# Side-chain changes in a minibinder against an F420-dependent oxidoreductase

Target, a TIGR03618 family F420-dependent PPOX class oxidoreductase from a Chloroflexota bacterium: MTDTRSAASALSSTVRAFLAEPRFATIATVGEDGSPHQAVVWYLLDDEGIVINSAVGRRWPADLVRDGRISVTVPDGTDGYRWVGLDGHVTVLTDQPTAQADIAAMARRYHTDRPDHAEAEIRRFQTQVRISFRVRVNAIHDHLD

Starting binder, 71 residues: NEERKKLLKVAIKLLKEVYSKKNQSESDAEAIIKIIEGESIKELKEILKSLMKALKAIDKGEDFDDDDDDQ

The two are predicted to dock like this:
């Protein structure tokens, strides 16, 4: 059995409902010298958990390829006392059609009120080499009600 | 084969150039190079097209301070 969700506690229905909204996540990665680095990112939620995506030429995807440890914080955005934390390790997803589909889905999710803007961004992403990362959650920090 | 090796060499060179122009470490570029080393000729050609477009955008000053896509 390699189902990390079973081993690390499955996401509760409350946590899943919270994450299902297109919130902004802050991720923490480990630099080559062990130093912390943070980025604000979009994410997707599916039955297997969270996927994040980046472009070649940025630091945090290189950090994650080198050292897959990750911590994710997803705040409510309005109530500073509400947030979810996820600690884990990433699986690197290098398939270019998949990575492009992932960032396209993210753009549509985060720009549901501006579909023309989302499509323009998706066209711009197609000039980038994209990489997806699946977050394999080991610990959940539930700060919701 | 020789075509794939030639394409890979060019992709590695352009990828290092992207990282250098973005003031990112050579070690970061090397980490990403390991991901692309297994790509097919078809995929390497697409990666090359994207890297050339990225370098052109960087040279114009247009590339990553419009970084709304992963913030």
């Amino acid at each position: 059995m390699t189902d990390t969700r079973s081993a690390a506690s499955a996401l509760s229905s409350t946590v899943r409902a919270f994450l299902a909204e297109p919130r902004f996540a802050t991720i923490a990665t480990v630099g080559e010298d062990g130093s912390p680095h943070q980025a604000v990112v979009w994410y997707l939620l599916d039955d297997e958990g969270i996927v994040i995506n980046s472009a070649v030429g940025r630091r945090w995807p290189a950090d994650l390829v080198r050292d897959g440890r990750i911590s994710v914080t997803v705040p409510d955005g309005t109530d500073g006392y509400r947030w979810v934390g996820l600690d884990g390790h990433v699986t690197v997803l290098t398939d270019q059609p998949t990575a492009q589909a992932d960032i396209a889905a993210m753009a549509r999710r985060y720009h549901t009120d501006r579909p023309d803007h989302a499509e323009a961004e998706i066209r711009r992403f197609q000039t980038q080499v994209r990489i997806s990362f699946r977050v394999r959650v080991n610990a959940i920090h539930d700060h919701l009600d | 084969n020789e075509e794939r090796k030639k394409l890979l060499k060019v992709a590695i060179k352009l990828l290092k150039e992207v990282y250098s122009k973005k003031n990112q470490s050579e070690s970061d570029a090397e980490a990403i190079i390991k991901i692309i080393e297994g790509e097919s000729i078809k995929e390497l050609k697409e990666i090359l097209k994207s890297l050339m477009k990225a370098l052109k955008a960087i040279d114009k000053g247009e590339d990553f301070d419009d970084d709304d896509d992963d913030q």

The site included the target's V56–R58 loop, the helix bearing A62, V65 and R66, the T94–Q96 and Q126–R130 segments, and a patch around V40–W42. The binder presented three helices and an acidic tail. All structures and binding outcomes were computed with a model, and none was measured. Each mutant was built on the running best, initially the starting binder, and compared with it.

## Helix 3 and accompanying positions

K53R altered a helix 3 lysine that rested against target T127. Predicted binding was essentially unchanged, and the change was not kept. Arginine preserved that contact and added a hydrogen bond to the target's Q126 backbone, but either long, basic side chain seemed to serve.

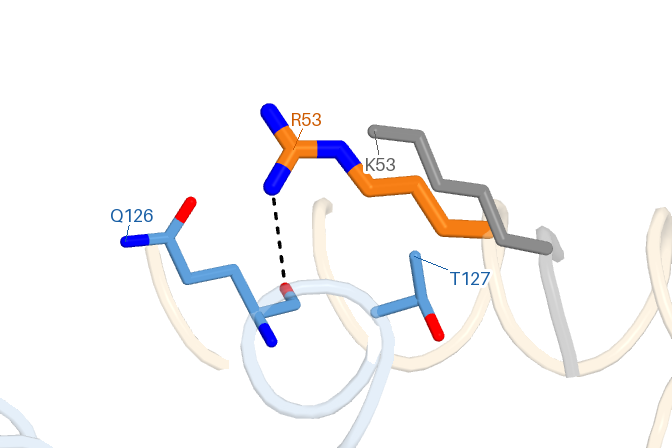
K53R beside target Q126 and T127, with the old side chain gray, the new one orange and target residues blue. Each close-up shows one of several predicted models, with close polar atoms joined by dashes; the text goes by what most predictions agree on, which may be fewer bonds.

In V18I+Q24K+E43Q, binder V18 had only grazed target G57, Q24 had grazed G57 and R59, and E43 had sat near the like-charged target D95. The calculation favored this mutant, which became the running best. I18 and K24 remained peripheral, whereas Q43 lay against D95 and hydrogen-bonded to it. Replacing charge repulsion with a neutral amide is a plausible explanation, although no change was tested alone.

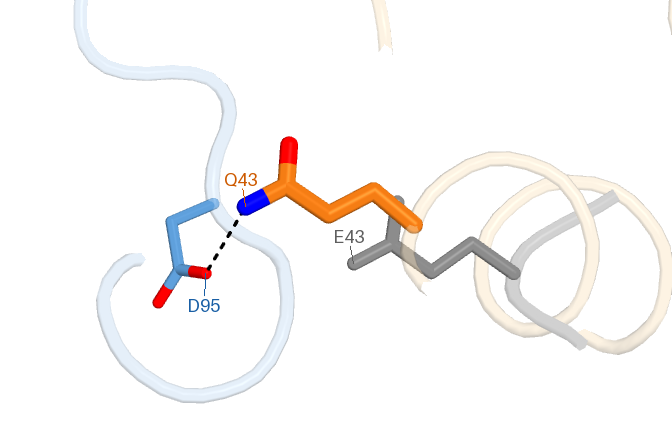
E43Q with target D95.

L51K replaced a helix 3 leucine in contact with target V129. Predicted binding was much weaker. The model could not place the mutant reliably, perhaps because a charged side chain is costly to bury against valine.

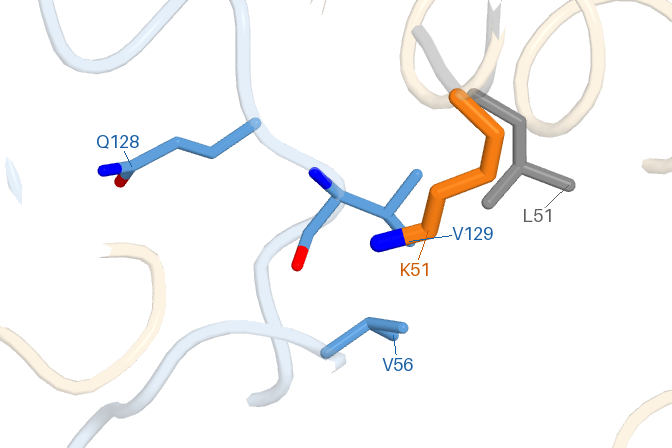
L51K laid onto the earlier design's pose, with target V56, Q128 and V129.

S50E+D66Y+D69A combined a change at helix 3 S50, which touched target V129, with changes at tail aspartates lying loosely near target R58. The combination was disfavored. E50 still met V129, while Y66 and A69 found no lasting partner. Removing negative charge near an arginine may have contributed, but the effects could not be separated.

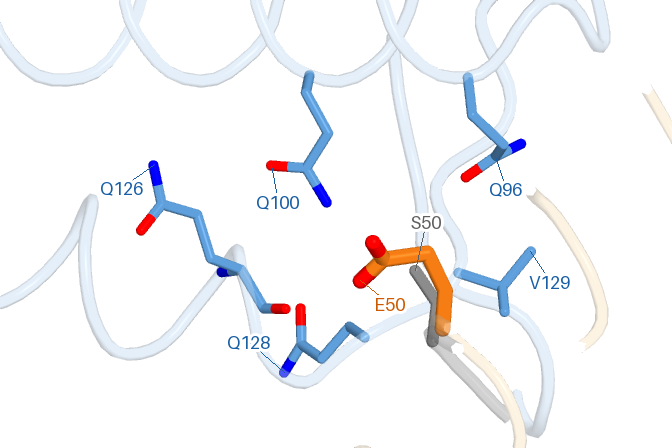
S50E with target Q96, Q100, Q126, Q128 and V129.

S50N changed the same serine beside target V129 on its own. Predicted binding was stronger, and the change was carried forward. Asparagine lay against target T127 and Q128 and hydrogen-bonded to the backbone of Q126 and Q128. The larger side chain probably fitted this stretch more closely than serine.

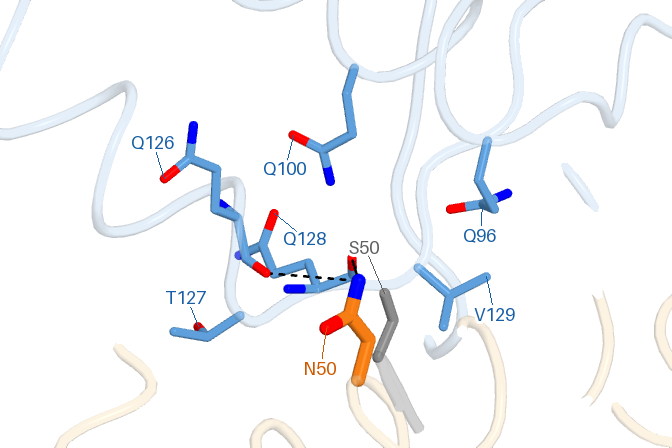
S50N with target Q126, T127, Q128 and V129.

## The helical faces and nearby loops

I35A shortened a helix 2 isoleucine that contacted target V65, T94 and I131. This mutant was favored and became the running best. Alanine retained only V65, while binder S27 gained contact with target E32 and binder D70 with target W42. Less bulk may have let the binder settle differently, though the contacts offered no clear explanation.

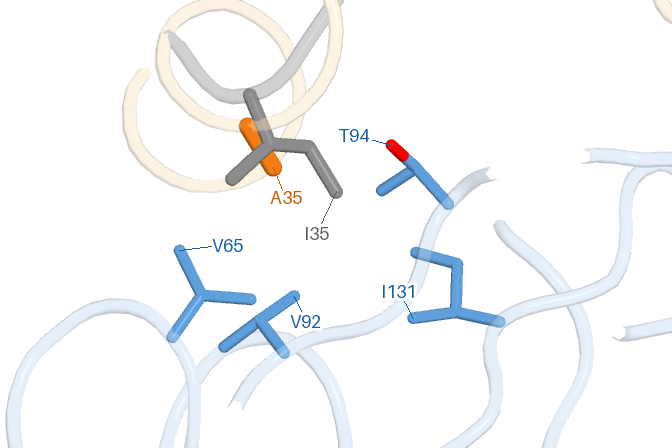
I35A with target V65, V92, T94 and I131.

Q71P affected the binder's last residue, which had brushed target W42 and H111. The calculation showed no preference, so glutamine stayed. Proline lay against W42 and formed a backbone hydrogen bond with it, but neighboring binder D70 lost its contact with that tryptophan, possibly cancelling the gain.

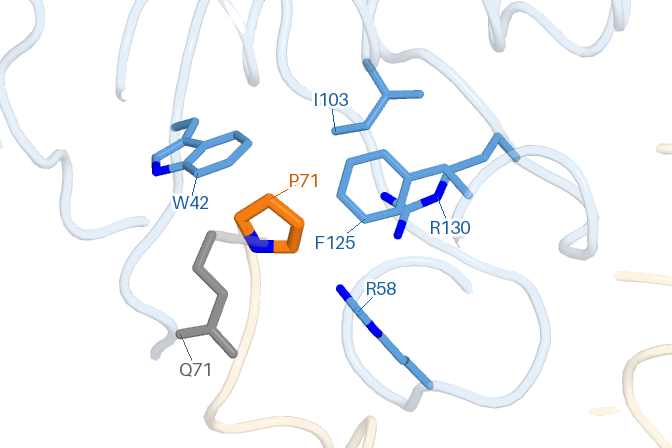
Q71P, with the old binder laid onto the new pose, near target W42, R58 and F125.

E39L removed a binder loop glutamate that hydrogen-bonded to target T94. Predicted binding stayed about level, and the change was dropped. Leucine hardly reached T94, suggesting that the bond was dispensable or was offset by new helix 3 contacts with target T127 and V129.

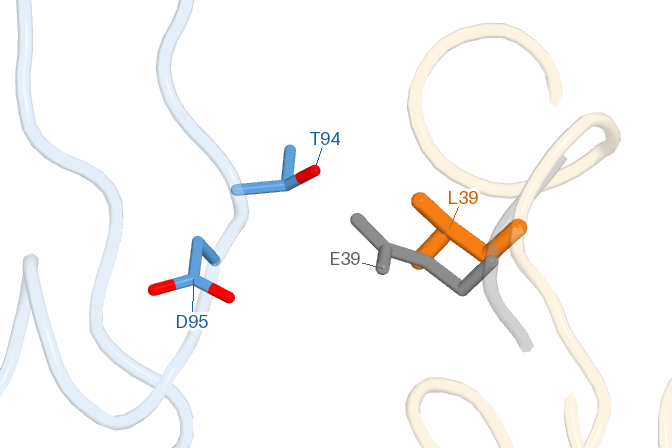
E39L with target T94 and D95.

Y19V replaced the helix 1 tyrosine that covered target V56 and G57 and hydrogen-bonded to the backbone of G57 and R58. It was strongly disfavored. Valine made no persistent contact with the target, presumably because it was too short to reach the loop and lacked a hydrogen-bonding group.

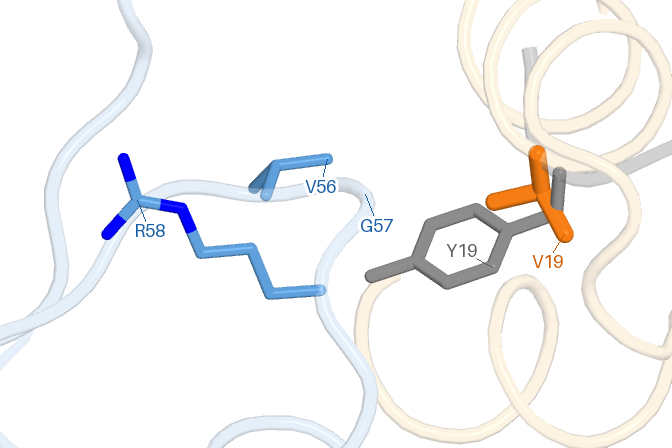
Y19V with target V56, G57 and R58.

L51P returned to the leucine against target V129. Predicted binding was far weaker, and no reliable placement emerged. Proline could have distorted helix 3, but the similar result with lysine suggested that losing leucine's nonpolar contact also mattered.

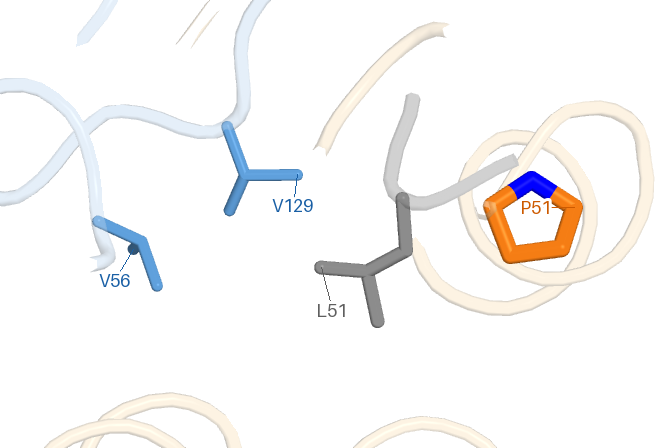
L51P with target V56 and V129.

## The tail and helix 3

D65E lengthened a tail aspartate at the fringe of target G57 and R58. The calculation rated the mutant about equal, and it was not retained. Glutamate formed salt bridges with target R58 and R130 and a hydrogen bond with Q128. Such pairings on a flexible tail may do little more than repay the cost of shedding water.

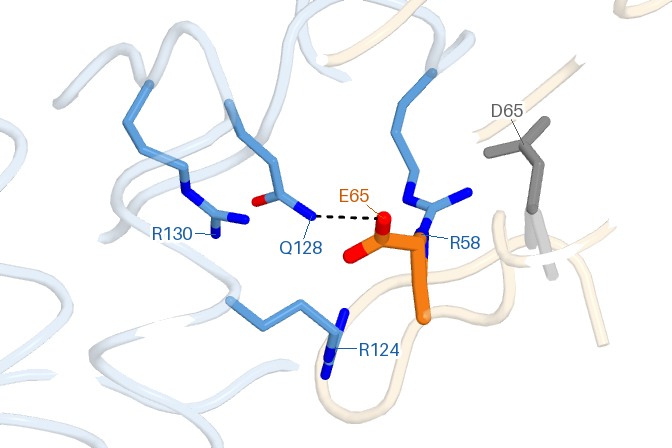
D65E, with the old binder laid onto the new pose, near target R58, R124, Q128 and R130.

D70I replaced a tail aspartate that touched target W42 and F125, hydrogen-bonded to W42 through its backbone, and formed salt bridges with R58 and R130. Predicted binding was stronger, making this the running best. Isoleucine nestled against target F24, V40, V41 and W42, and binder D65 and D69 gained hydrogen bonds to target Q128 and R58, respectively. Covering this hydrophobic patch apparently outweighed the lost charge pairs.

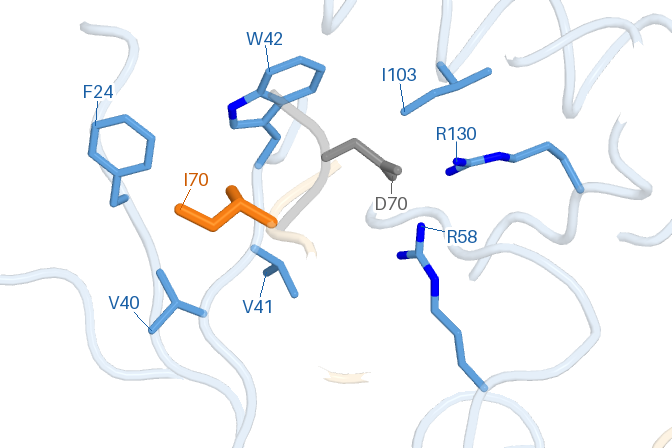
D70I with target F24, V40, V41, W42, R58 and R130.

E46D shortened a helix 3 glutamate that had no regular partner on the target. The change was neutral in the calculation and was not kept. Aspartate touched target Q96, evidently too peripheral a contact to matter.

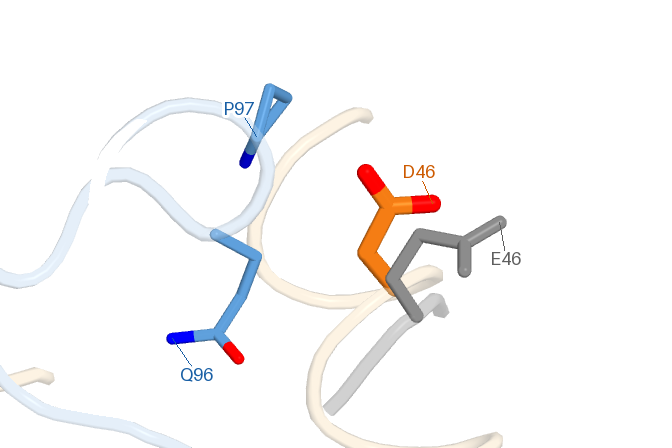
E46D with target Q96 and P97.

M52K altered another helix 3 residue that made no lasting contact with the target. Predicted binding hardly moved, so methionine remained. Lysine also stayed clear of the target, which probably explains why a charge was tolerated here but not at adjacent position 51.

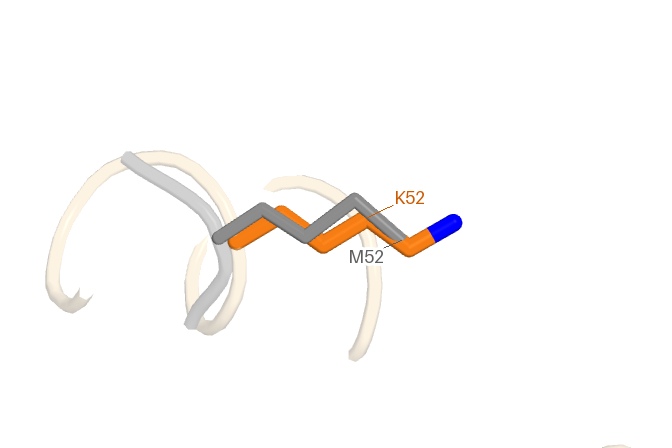
M52K, with no target residue close enough to be drawn.

## Contacts with the V56–R58 and Q126–V129 segments

Y19E+I32V+N50S changed all three helices. Binder Y19 had engaged target V56–R58, I32 had touched V56 and A62, and N50 had lain along Q126–Q128. The calculation disfavored the mutant by a wide margin. E19 kept only a hydrogen bond to the G57 backbone, V32 kept only V56, and S50 shifted to V129. The earlier single mutants suggested that positions 19 and 50 both contributed, while the effect of I32V remained unknown.

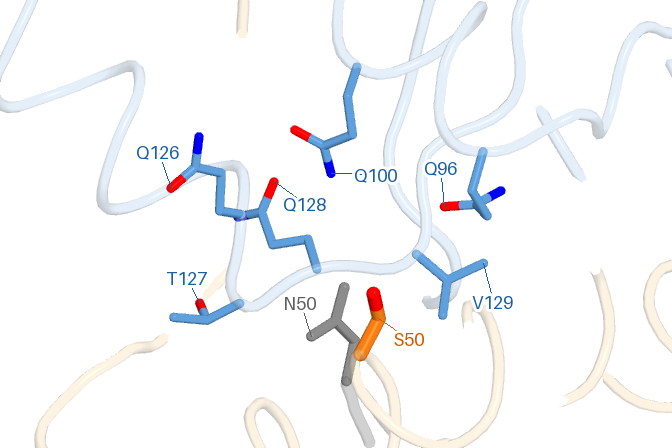
N50S with target Q126, T127, Q128 and V129.

Y19V was tried again, now alongside I70, removing the tyrosine's contacts with target V56–R58. Once more, predicted binding was much weaker. Valine did not engage the target, and binder A31 and I32 lost contact with target A62. The tyrosine may therefore have helped seat helix 2 as well.

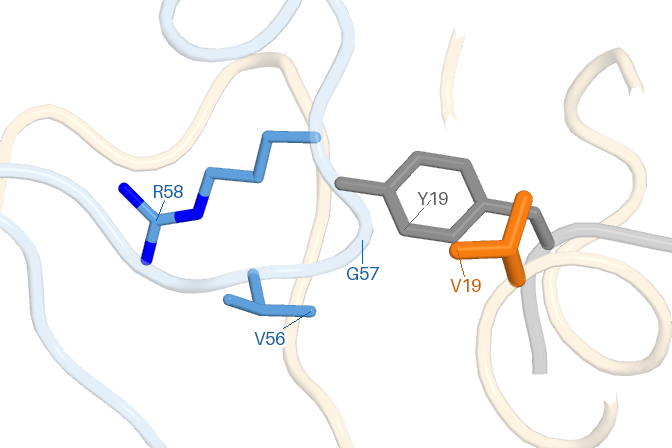
Y19V with target V56, G57 and R58.

K22W put an aromatic ring in place of a helix 1 lysine lying against target G57. The mutant was disfavored. Tryptophan still touched G57, but binder Y19 and D69 lost their hydrogen bonds to target R58. The bulky ring probably disturbed its neighbors' fit against the loop.

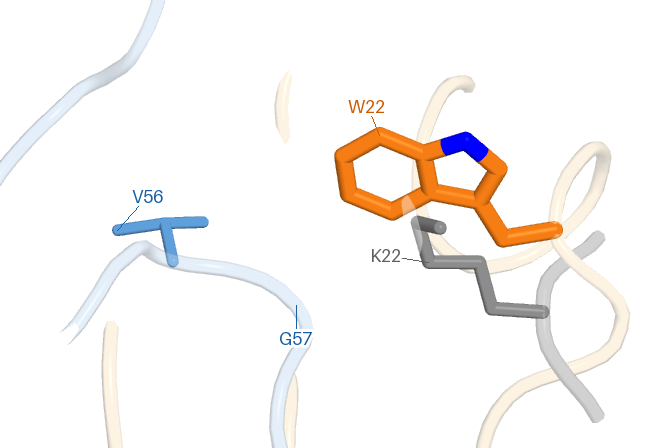
K22W with target V56 and G57.

N50L replaced the asparagine that touched target T127 and Q128 and bonded to the backbone of Q126 and Q128. Predicted binding was similar, and asparagine was retained. Leucine contacted T127, Q128 and V129 without those hydrogen bonds. A medium-sized side chain filling this space thus seemed sufficient, whether polar or not.

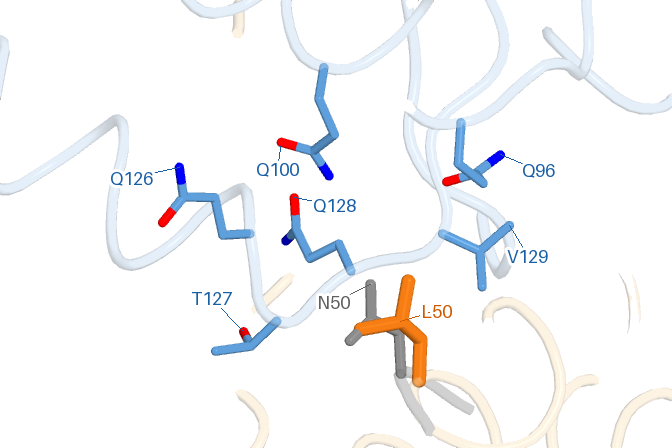
N50L with target Q126, T127, Q128 and V129.

## The interface as a whole

The best design overall carried V18I+Q24K+I35A+E43Q+S50N+D70I. Its interface was modelled with confidence, and its predicted binding was much stronger than that of the starting binder.

Final binder: NEERKKLLKVAIKLLKEIYSKKNKSESDAEAIIKAIEGESIKQLKEILKNLMKALKAIDKGEDFDDDDDIQ

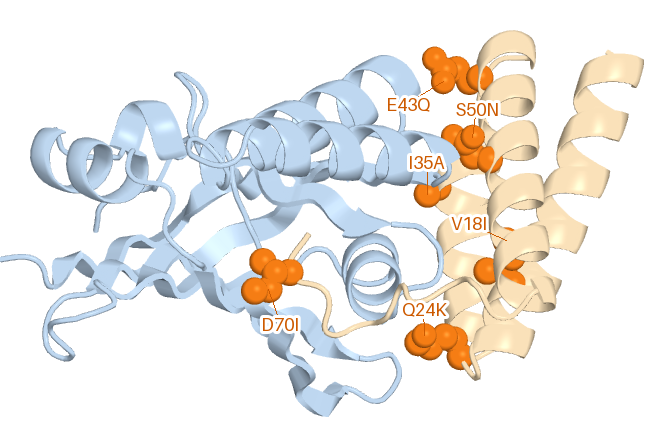
The final complex, with the target pale blue, the binder pale orange and side chains that differ from the start as orange spheres.

The predictions favored a binder anchored by Y19, whose ring and hydroxyl suited the target's V56–R58 loop, and by L51, a nonpolar helix residue against target V129. They also favored hydrophobic isoleucine at binder position 70 over the target's F24 and V40–W42 patch, small alanine at 35 beside target V65, and asparagine or leucine at 50 along target T127–Q128. Neutral glutamine at 43 appeared to suit target D95, though it was introduced only in combination.

The calculation argued against shortening Y19, putting lysine or proline at 51, and crowding target G57 with tryptophan at 22. The substitutions tried at binder positions 39, 46, 52, 53, 65 and 71 made little predicted difference, even when they added hydrogen bonds or salt bridges.